User: How does this antibody Fv sit on its target, an L,D-transpeptidase catalytic domain-containing protein?

Target: MRWLIALLCISVVSLSHASTAPTLRGKPVDKVLVVKSERKLHLMGRGEVLKSYRISLGKEPTGAKVREGDLRTPEGFYWIDWRKTSDKYNLSMHISYPNARDAANARKKGVSAGGMIMIHGTPLDDEYPEWFFSTLDWTEGCIAMRNADMREVWSLVQDGTLIEIRP

Starting design: VH: EVQLVQSGAEVKKPGESLKISCKGSGYTFTLYKIGWVRQMPGKGLEWMGIISTDSSFTRYSPSFQGQVTISADKSITTAYLQWSSLKASDTAMYYCARLNSGGDMLAFDLWGQGTLVTVSS VL: DIVMTQTPLSSPVTLGQPASISCRSSQSLLDPMEDNALSWLQQRPGQPPRLLIYEASNRASGVPDRFSGSGAGTDFTLKISRVEAEDVGVYYCMQGVEVPFTFGGGTKVEIK

A model of the two together, with the target as the first chain:
Amino acid sequence: MRWLIALLCISVVSLSHASTAPTLRGKPVDKVLVVKSERKLHLMGRGEVLKSYRISLGKEPTGAKVREGDLRTPEGFYWIDWRKTSDKYNLSMHISYPNARDAANARKKGVSAGGMIMIHGTPLDDEYPEWFFSTLDWTEGCIAMRNADMREVWSLVQDGTLIEIRP
Amino acid sequence: EVQLVQSGAEVKKPGESLKISCKGSGYTFTLYKIGWVRQMPGKGLEWMGIISTDSSFTRYSPSFQGQVTISADKSITTAYLQWSSLKASDTAMYYCARLNSGGDMLAFDLWGQGTLVTVSS
Amino acid sequence: DIVMTQTPLSSPVTLGQPASISCRSSQSLLDPMEDNALSWLQQRPGQPPRLLIYEASNRASGVPDRFSGSGAGTDFTLKISRVEAEDVGVYYCMQGVEVPFTFGGGTKVEIK
């Protein structure tokens, strides 16, 4: 009995060593595409849109972020480099803003590029329902979405995934 | 037992290569990142870089970019720190640490015992 | 890079008395999730670092309640209400907001 349990545990460990990149419609997500003018986040796989989600932007939704405090959402190419959970805000994924171009532009202007740009959910304990937030651009530059959508995106997107943010 | 176990101390000469290891056990390795931290003799802690153990995505401190390679083999739950050509100034204690980002935590909550690397001519 | 400045560099303390360590960041550590991404580490002589406090004020598992963290934004404090012999070592703050993650210079706590 004990040796059979040990063999079963070894077998389970062996099976869990297989690569398990998550897929959608049989394709791994290899890029996130945000189109600010559409208020959409698209999960991409092998050049195709696999799924799309409604998003909210920073309070100044037009124009790329150029400095700390400008309330704008970045534009350009980044990667999703780490992630964090929160009891208050559900889930978040960090975007590698500023990139080299952003940093160089900020230095040229003598300003801080800012940082802490995330894709995240909506507040879990708030006066207003989630749909109210989804009708607004309410962040200080982050990209926000409904919590059910954020959970799905979280499960499909790995750290190191390229993100492109377009006007 | 949840732990990070590092490879043993190394005595090397300048110009030699080295790869040290950090094996995680007692937890699901691919759910956490592994960071590497240098502590020079008598000095403080310096973050060298971090790896996502599932995807092998890495970020380096600017001070260490191009100086070391961080890698992982998730099939054996092990992260690595590697030099192609050691310098005497690489003499230090090297720690691996697990980044926990669950709940409200974002912190290195588990540390290896350290690997002392001595580089002398 | 976010610069983390600790004071004092050395804190000799009489056994049973309080100790207080300050950490200041060059920019706010308050993330969009309204968490302060600051942790405190203890390194006893000859030992690896050990997590004491995460998110500015939460004690890690197994850390005695004589350790407390406070602060927000750019100014943070670690307090030891009654220093014990086992508390001798170097204490580091660390920010986890942006890569590169950075440490304070350390504060040595010792019994005088």

Expert: All structures and binding changes here are computed predictions, not measurements. Numbering runs sequentially along each chain.

The heavy chain meets the target's W79–T85 strand and the loop residues D87 and D159. Light D31, D35 and E55 form salt bridges with target K84, while light P32 and M33 lie against a patch that includes target Y89, M116 and M118.

User: Would heavy S55→T with light M33→L make a stronger or weaker candidate?

Expert: Stronger, by prediction, and it becomes the template for further mutations. Heavy T55 keeps serine's hydrogen bond to the target D159 backbone and also touches Q158. In CDR-L1, leucine retains methionine's contacts with target S86, Y89, S92 and H120, adding K84 and M118. Its branched shape may fit more snugly, but neither mutation can be credited alone.

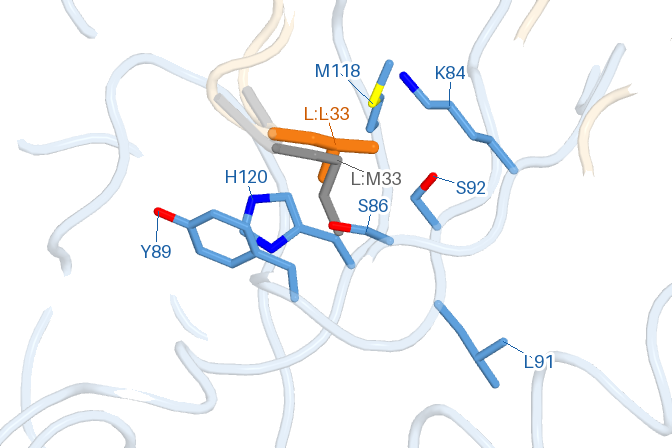
Light M33→L near target Y89, M118 and H120, with the old side chain gray, the new one orange and target residues blue. These views use one predicted model apiece and draw its polar contacts as dashes; the text follows the consensus of the predictions, so the two can differ.

User: With light F101→W, would the binder hold on more firmly?

Expert: Yes, far more firmly in the model, and the template takes it. Both rings at this CDR-L3 position rest against target W82, and the larger indole plausibly covers it better. Heavy D104 also gains a backbone hydrogen bond to target T85.

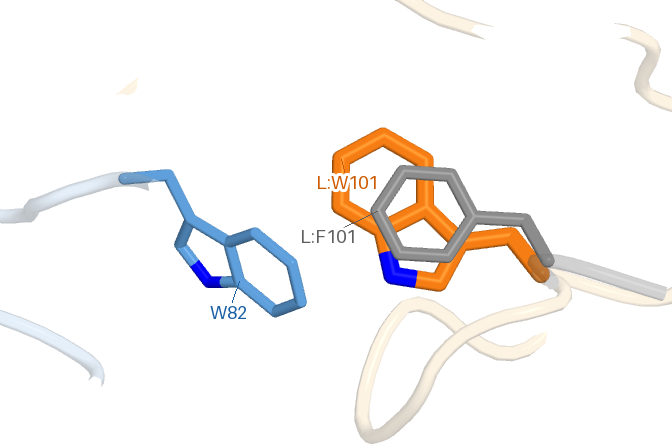
Light F101→W beside target W82.

User: Does heavy K33→T improve affinity?

Expert: No, predicted affinity drops sharply. This CDR-H1 lysine pairs with target D159, hydrogen-bonds to the D81 backbone and lies along W82. Threonine makes no lasting contact, presumably lacking both the reach and the charge.

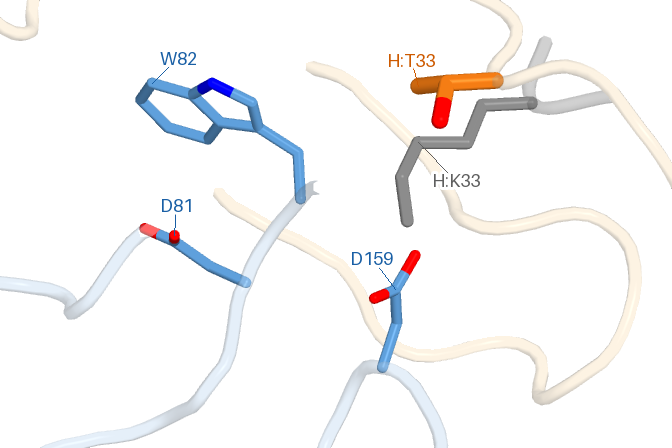
Heavy K33→T with target D81, W82 and D159.

User: What do heavy T55→N and light L30→W do to binding?

Expert: Predicted binding becomes much weaker. Heavy N55 hydrogen-bonds to the target D159 backbone but gives up threonine's contact with Q158. Light L30 only grazes target M116, and tryptophan finds no stable partner, while light P32 loses target M118. The bulky ring may disturb CDR-L1, though either mutation could be responsible.

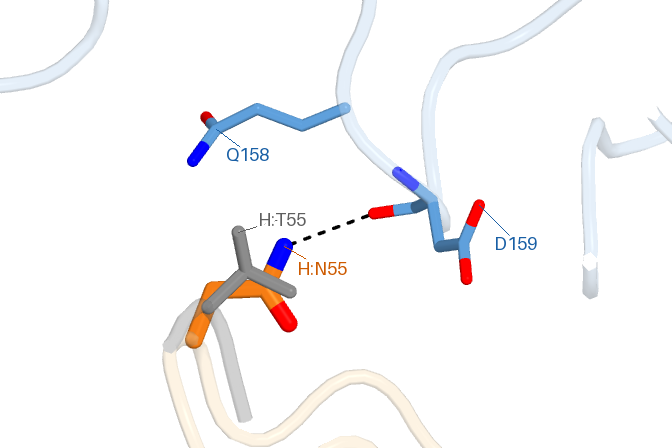
Heavy T55→N beside target Q158 and D159.

User: Is light D31→T bad news for binding?

Expert: Yes, the prediction is worse. Aspartate pairs with target K84 and touches M118, whereas threonine touches M116 instead. Removing a negative charge near that lysine is a possible cause.

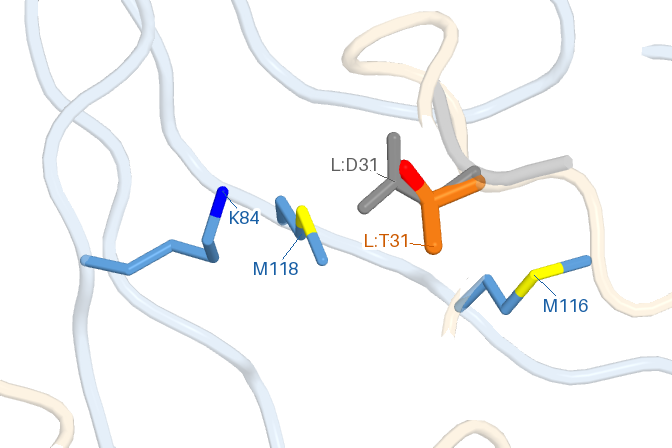
Light D31→T with target K84, M116 and M118.

User: Would light L33→Y be a stronger or weaker candidate?

Expert: Much weaker, the model suggests. Leucine nestles among target Y89, M118, H120 and their neighbours. Tyrosine may be too large there, but the variant cannot be placed reliably, so its contacts are unknown.

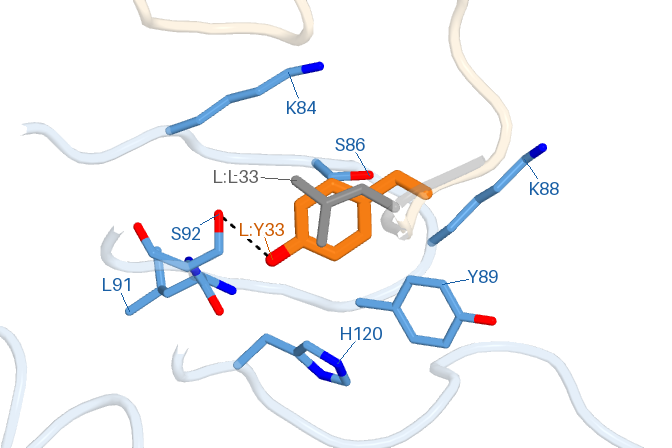
Light L33→Y near target S86, Y89 and H120.

User: Would light V97→T with light W101→F give a firmer hold?

Expert: No, the expected hold is far looser. Threonine still touches target M116, as valine does, and phenylalanine still meets W82, but heavy D104 loses contacts with target T85 and S86. Undoing the earlier tryptophan gain could explain the drop, leaving threonine's share unclear.

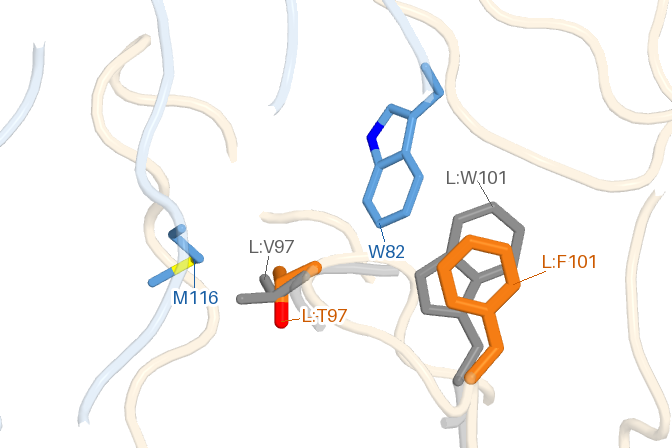
Light V97→T and W101→F with target M116 and W82.

User: Does light E34→G with light W101→F improve affinity?

Expert: No, computed affinity falls. Light E34 lies against target K88 and Y89 and hydrogen-bonds to both, and glycine keeps none of this. Since the ring against target W82 shrinks too, this step cannot show that glycine itself costs anything.

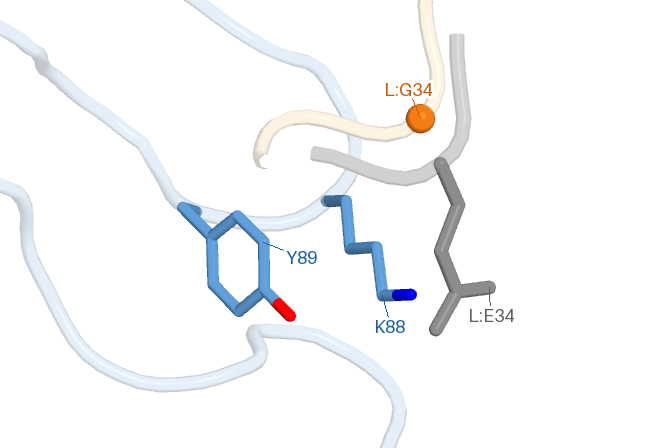
Light E34→G beside target K88 and Y89.

User: What follows from light L33→D with light E98→R?

Expert: Modelled binding becomes far weaker. Aspartate pairs with target K84 and hydrogen-bonds to S92, but lacks leucine's contacts with M118 and H120. Light E34 also lets go of target Y89. Light E98 only brushes target G115 and M116, while arginine pairs with E68 and touches G114. The new salt bridges apparently fail to repay the lost packing, though the two mutations' effects are entangled.

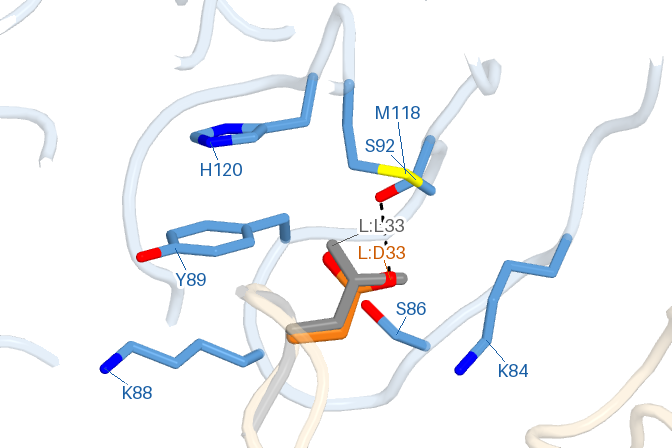
Light L33→D among target K84, Y89, S92 and H120.

User: Is heavy L106→H bad news?

Expert: Yes, binding is predicted to weaken. Both side chains at this CDR-H3 position touch target W82, so the contacts alone do not explain it. The more polar histidine may suit that aromatic surface less well.

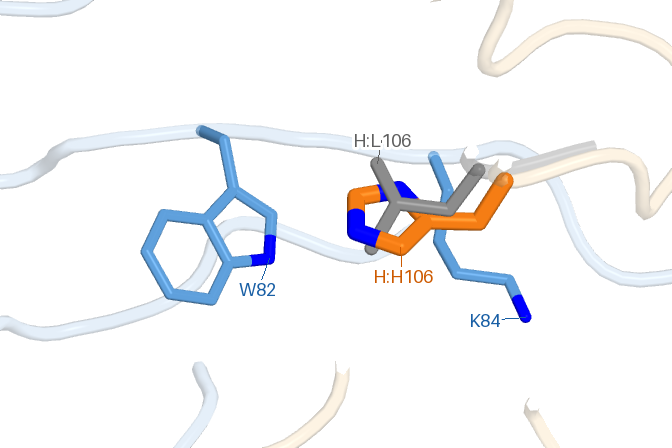
Heavy L106→H near target W82 and K84.

User: Would heavy F57→K make a stronger or weaker candidate?

Expert: Far weaker, by prediction. This CDR-H2 ring spreads across target W79, D81, D159 and G160. Lysine might seem suited to the acids, but the variant has no dependable pose, suggesting that the ring's broad packing matters more.

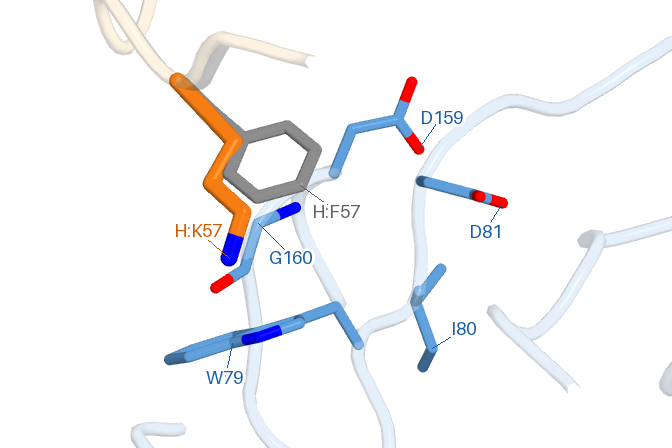
Heavy F57→K laid onto the earlier design's pose, near target W79, D81 and D159.

User: With heavy S101→T and heavy L106→D, would it hold more firmly?

Expert: No, much less firmly in the model. Serine hydrogen-bonds to the target backbone at R83 and T85, and leucine covers W82. The variant's placement is too uncertain to assign contacts. Burying a charge against W82 could be costly, but threonine may contribute too.

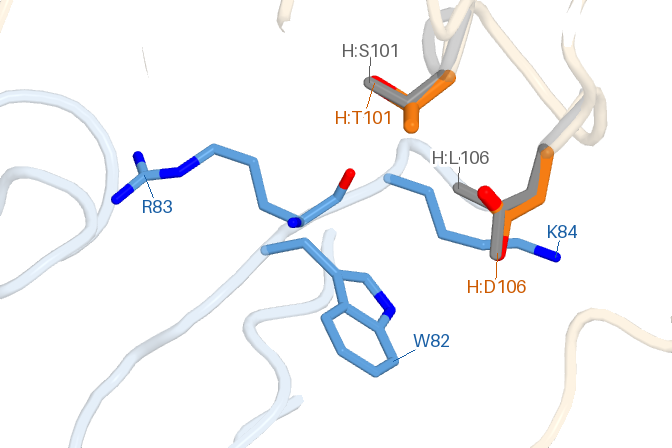
Heavy S101→T and L106→D laid onto the earlier design's pose, with target W82, R83 and K84.

User: Does heavy R59→K improve affinity?

Expert: No, expected affinity drops steeply. Arginine lies against target D81 and forms a salt bridge with it, while the lysine variant yields no trustworthy pose. The charge is unchanged, so arginine's reach and flat guanidinium group probably matter.

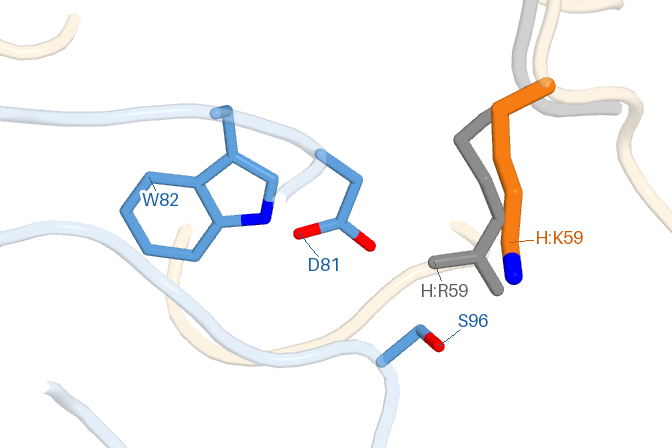
Heavy R59→K with target D81, W82 and S96.

User: What consequence does light A37→E have?

Expert: Predicted binding becomes stronger, and the mutation joins the template. Alanine has no consistent contact, whereas glutamate reaches target K84, plausibly reinforcing the acidic cluster around it. Light D35 also gains a salt bridge with target K88, although it comes close to the like-charged D87.

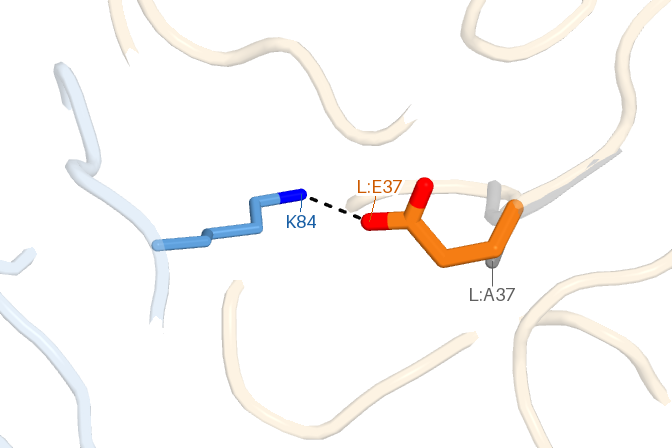
Light A37→E beside target K84.

User: Is heavy S101→R bad news?

Expert: Neither good nor bad in the prediction, so the template keeps serine. Arginine loses the backbone bonds to target R83 and T85 and sits near R83's positive charge. New links, from heavy G103 to the target T85 backbone and from light E34 to target K88, may compensate.

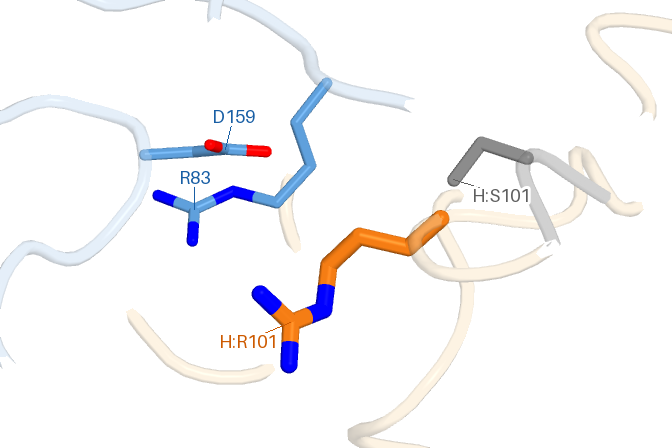
Heavy S101→R near target R83 and D159, with the old binder laid onto the new pose.

User: Would heavy G102→L be stronger or weaker?

Expert: Neither: it is modelled as about equivalent, and glycine stays. Glycine skims target T85, while leucine bonds to it through its backbone and touches W154. Light D31 loses its salt bridge with target K84, perhaps offsetting those gains.

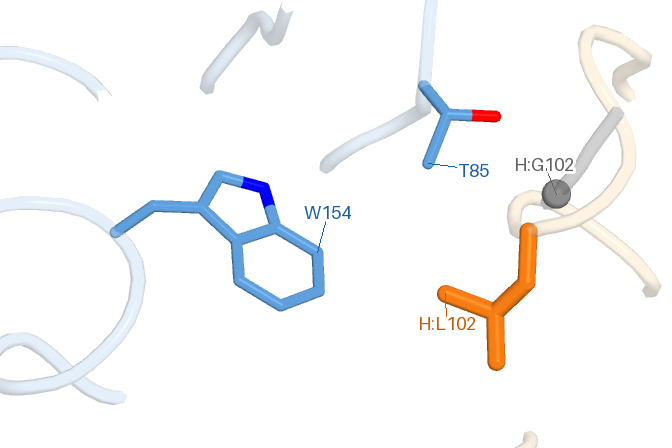
Heavy G102→L with target T85 and W154.

User: Which design comes out best?

Expert: The template carrying heavy S55→T and light M33→L, A37→E and F101→W. Its predicted binding is far better than the starting design's, and its interface is confidently modelled.

Final design: VH: EVQLVQSGAEVKKPGESLKISCKGSGYTFTLYKIGWVRQMPGKGLEWMGIISTDTSFTRYSPSFQGQVTISADKSITTAYLQWSSLKASDTAMYYCARLNSGGDMLAFDLWGQGTLVTVSS VL: DIVMTQTPLSSPVTLGQPASISCRSSQSLLDPLEDNELSWLQQRPGQPPRLLIYEASNRASGVPDRFSGSGAGTDFTLKISRVEAEDVGVYYCMQGVEVPWTFGGGTKVEIK

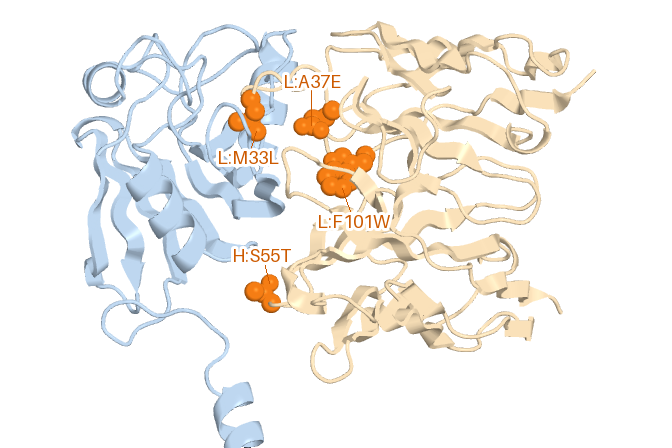
The whole final complex, target pale blue and binder pale orange, with side chains that differ from the start as orange spheres.

User: What does this target want from a binder?

Expert: The predictions favor hydrophobic cover for target W82, from light W101 and heavy L106, and acids around target K84, from light D31, D35, E37 and E55. Target D159 and D81 are best served by heavy K33 and R59, with the aromatic heavy F57 alongside. At light 33, they favor a medium-sized hydrophobic side chain such as leucine.

They disfavor shortening heavy K33, putting lysine at heavy 57 or 59, making heavy 106 polar, and placing tyrosine, or possibly a charge, at light 33. Heavy 101 and 102 can each accept a larger side chain, but with no predicted gain.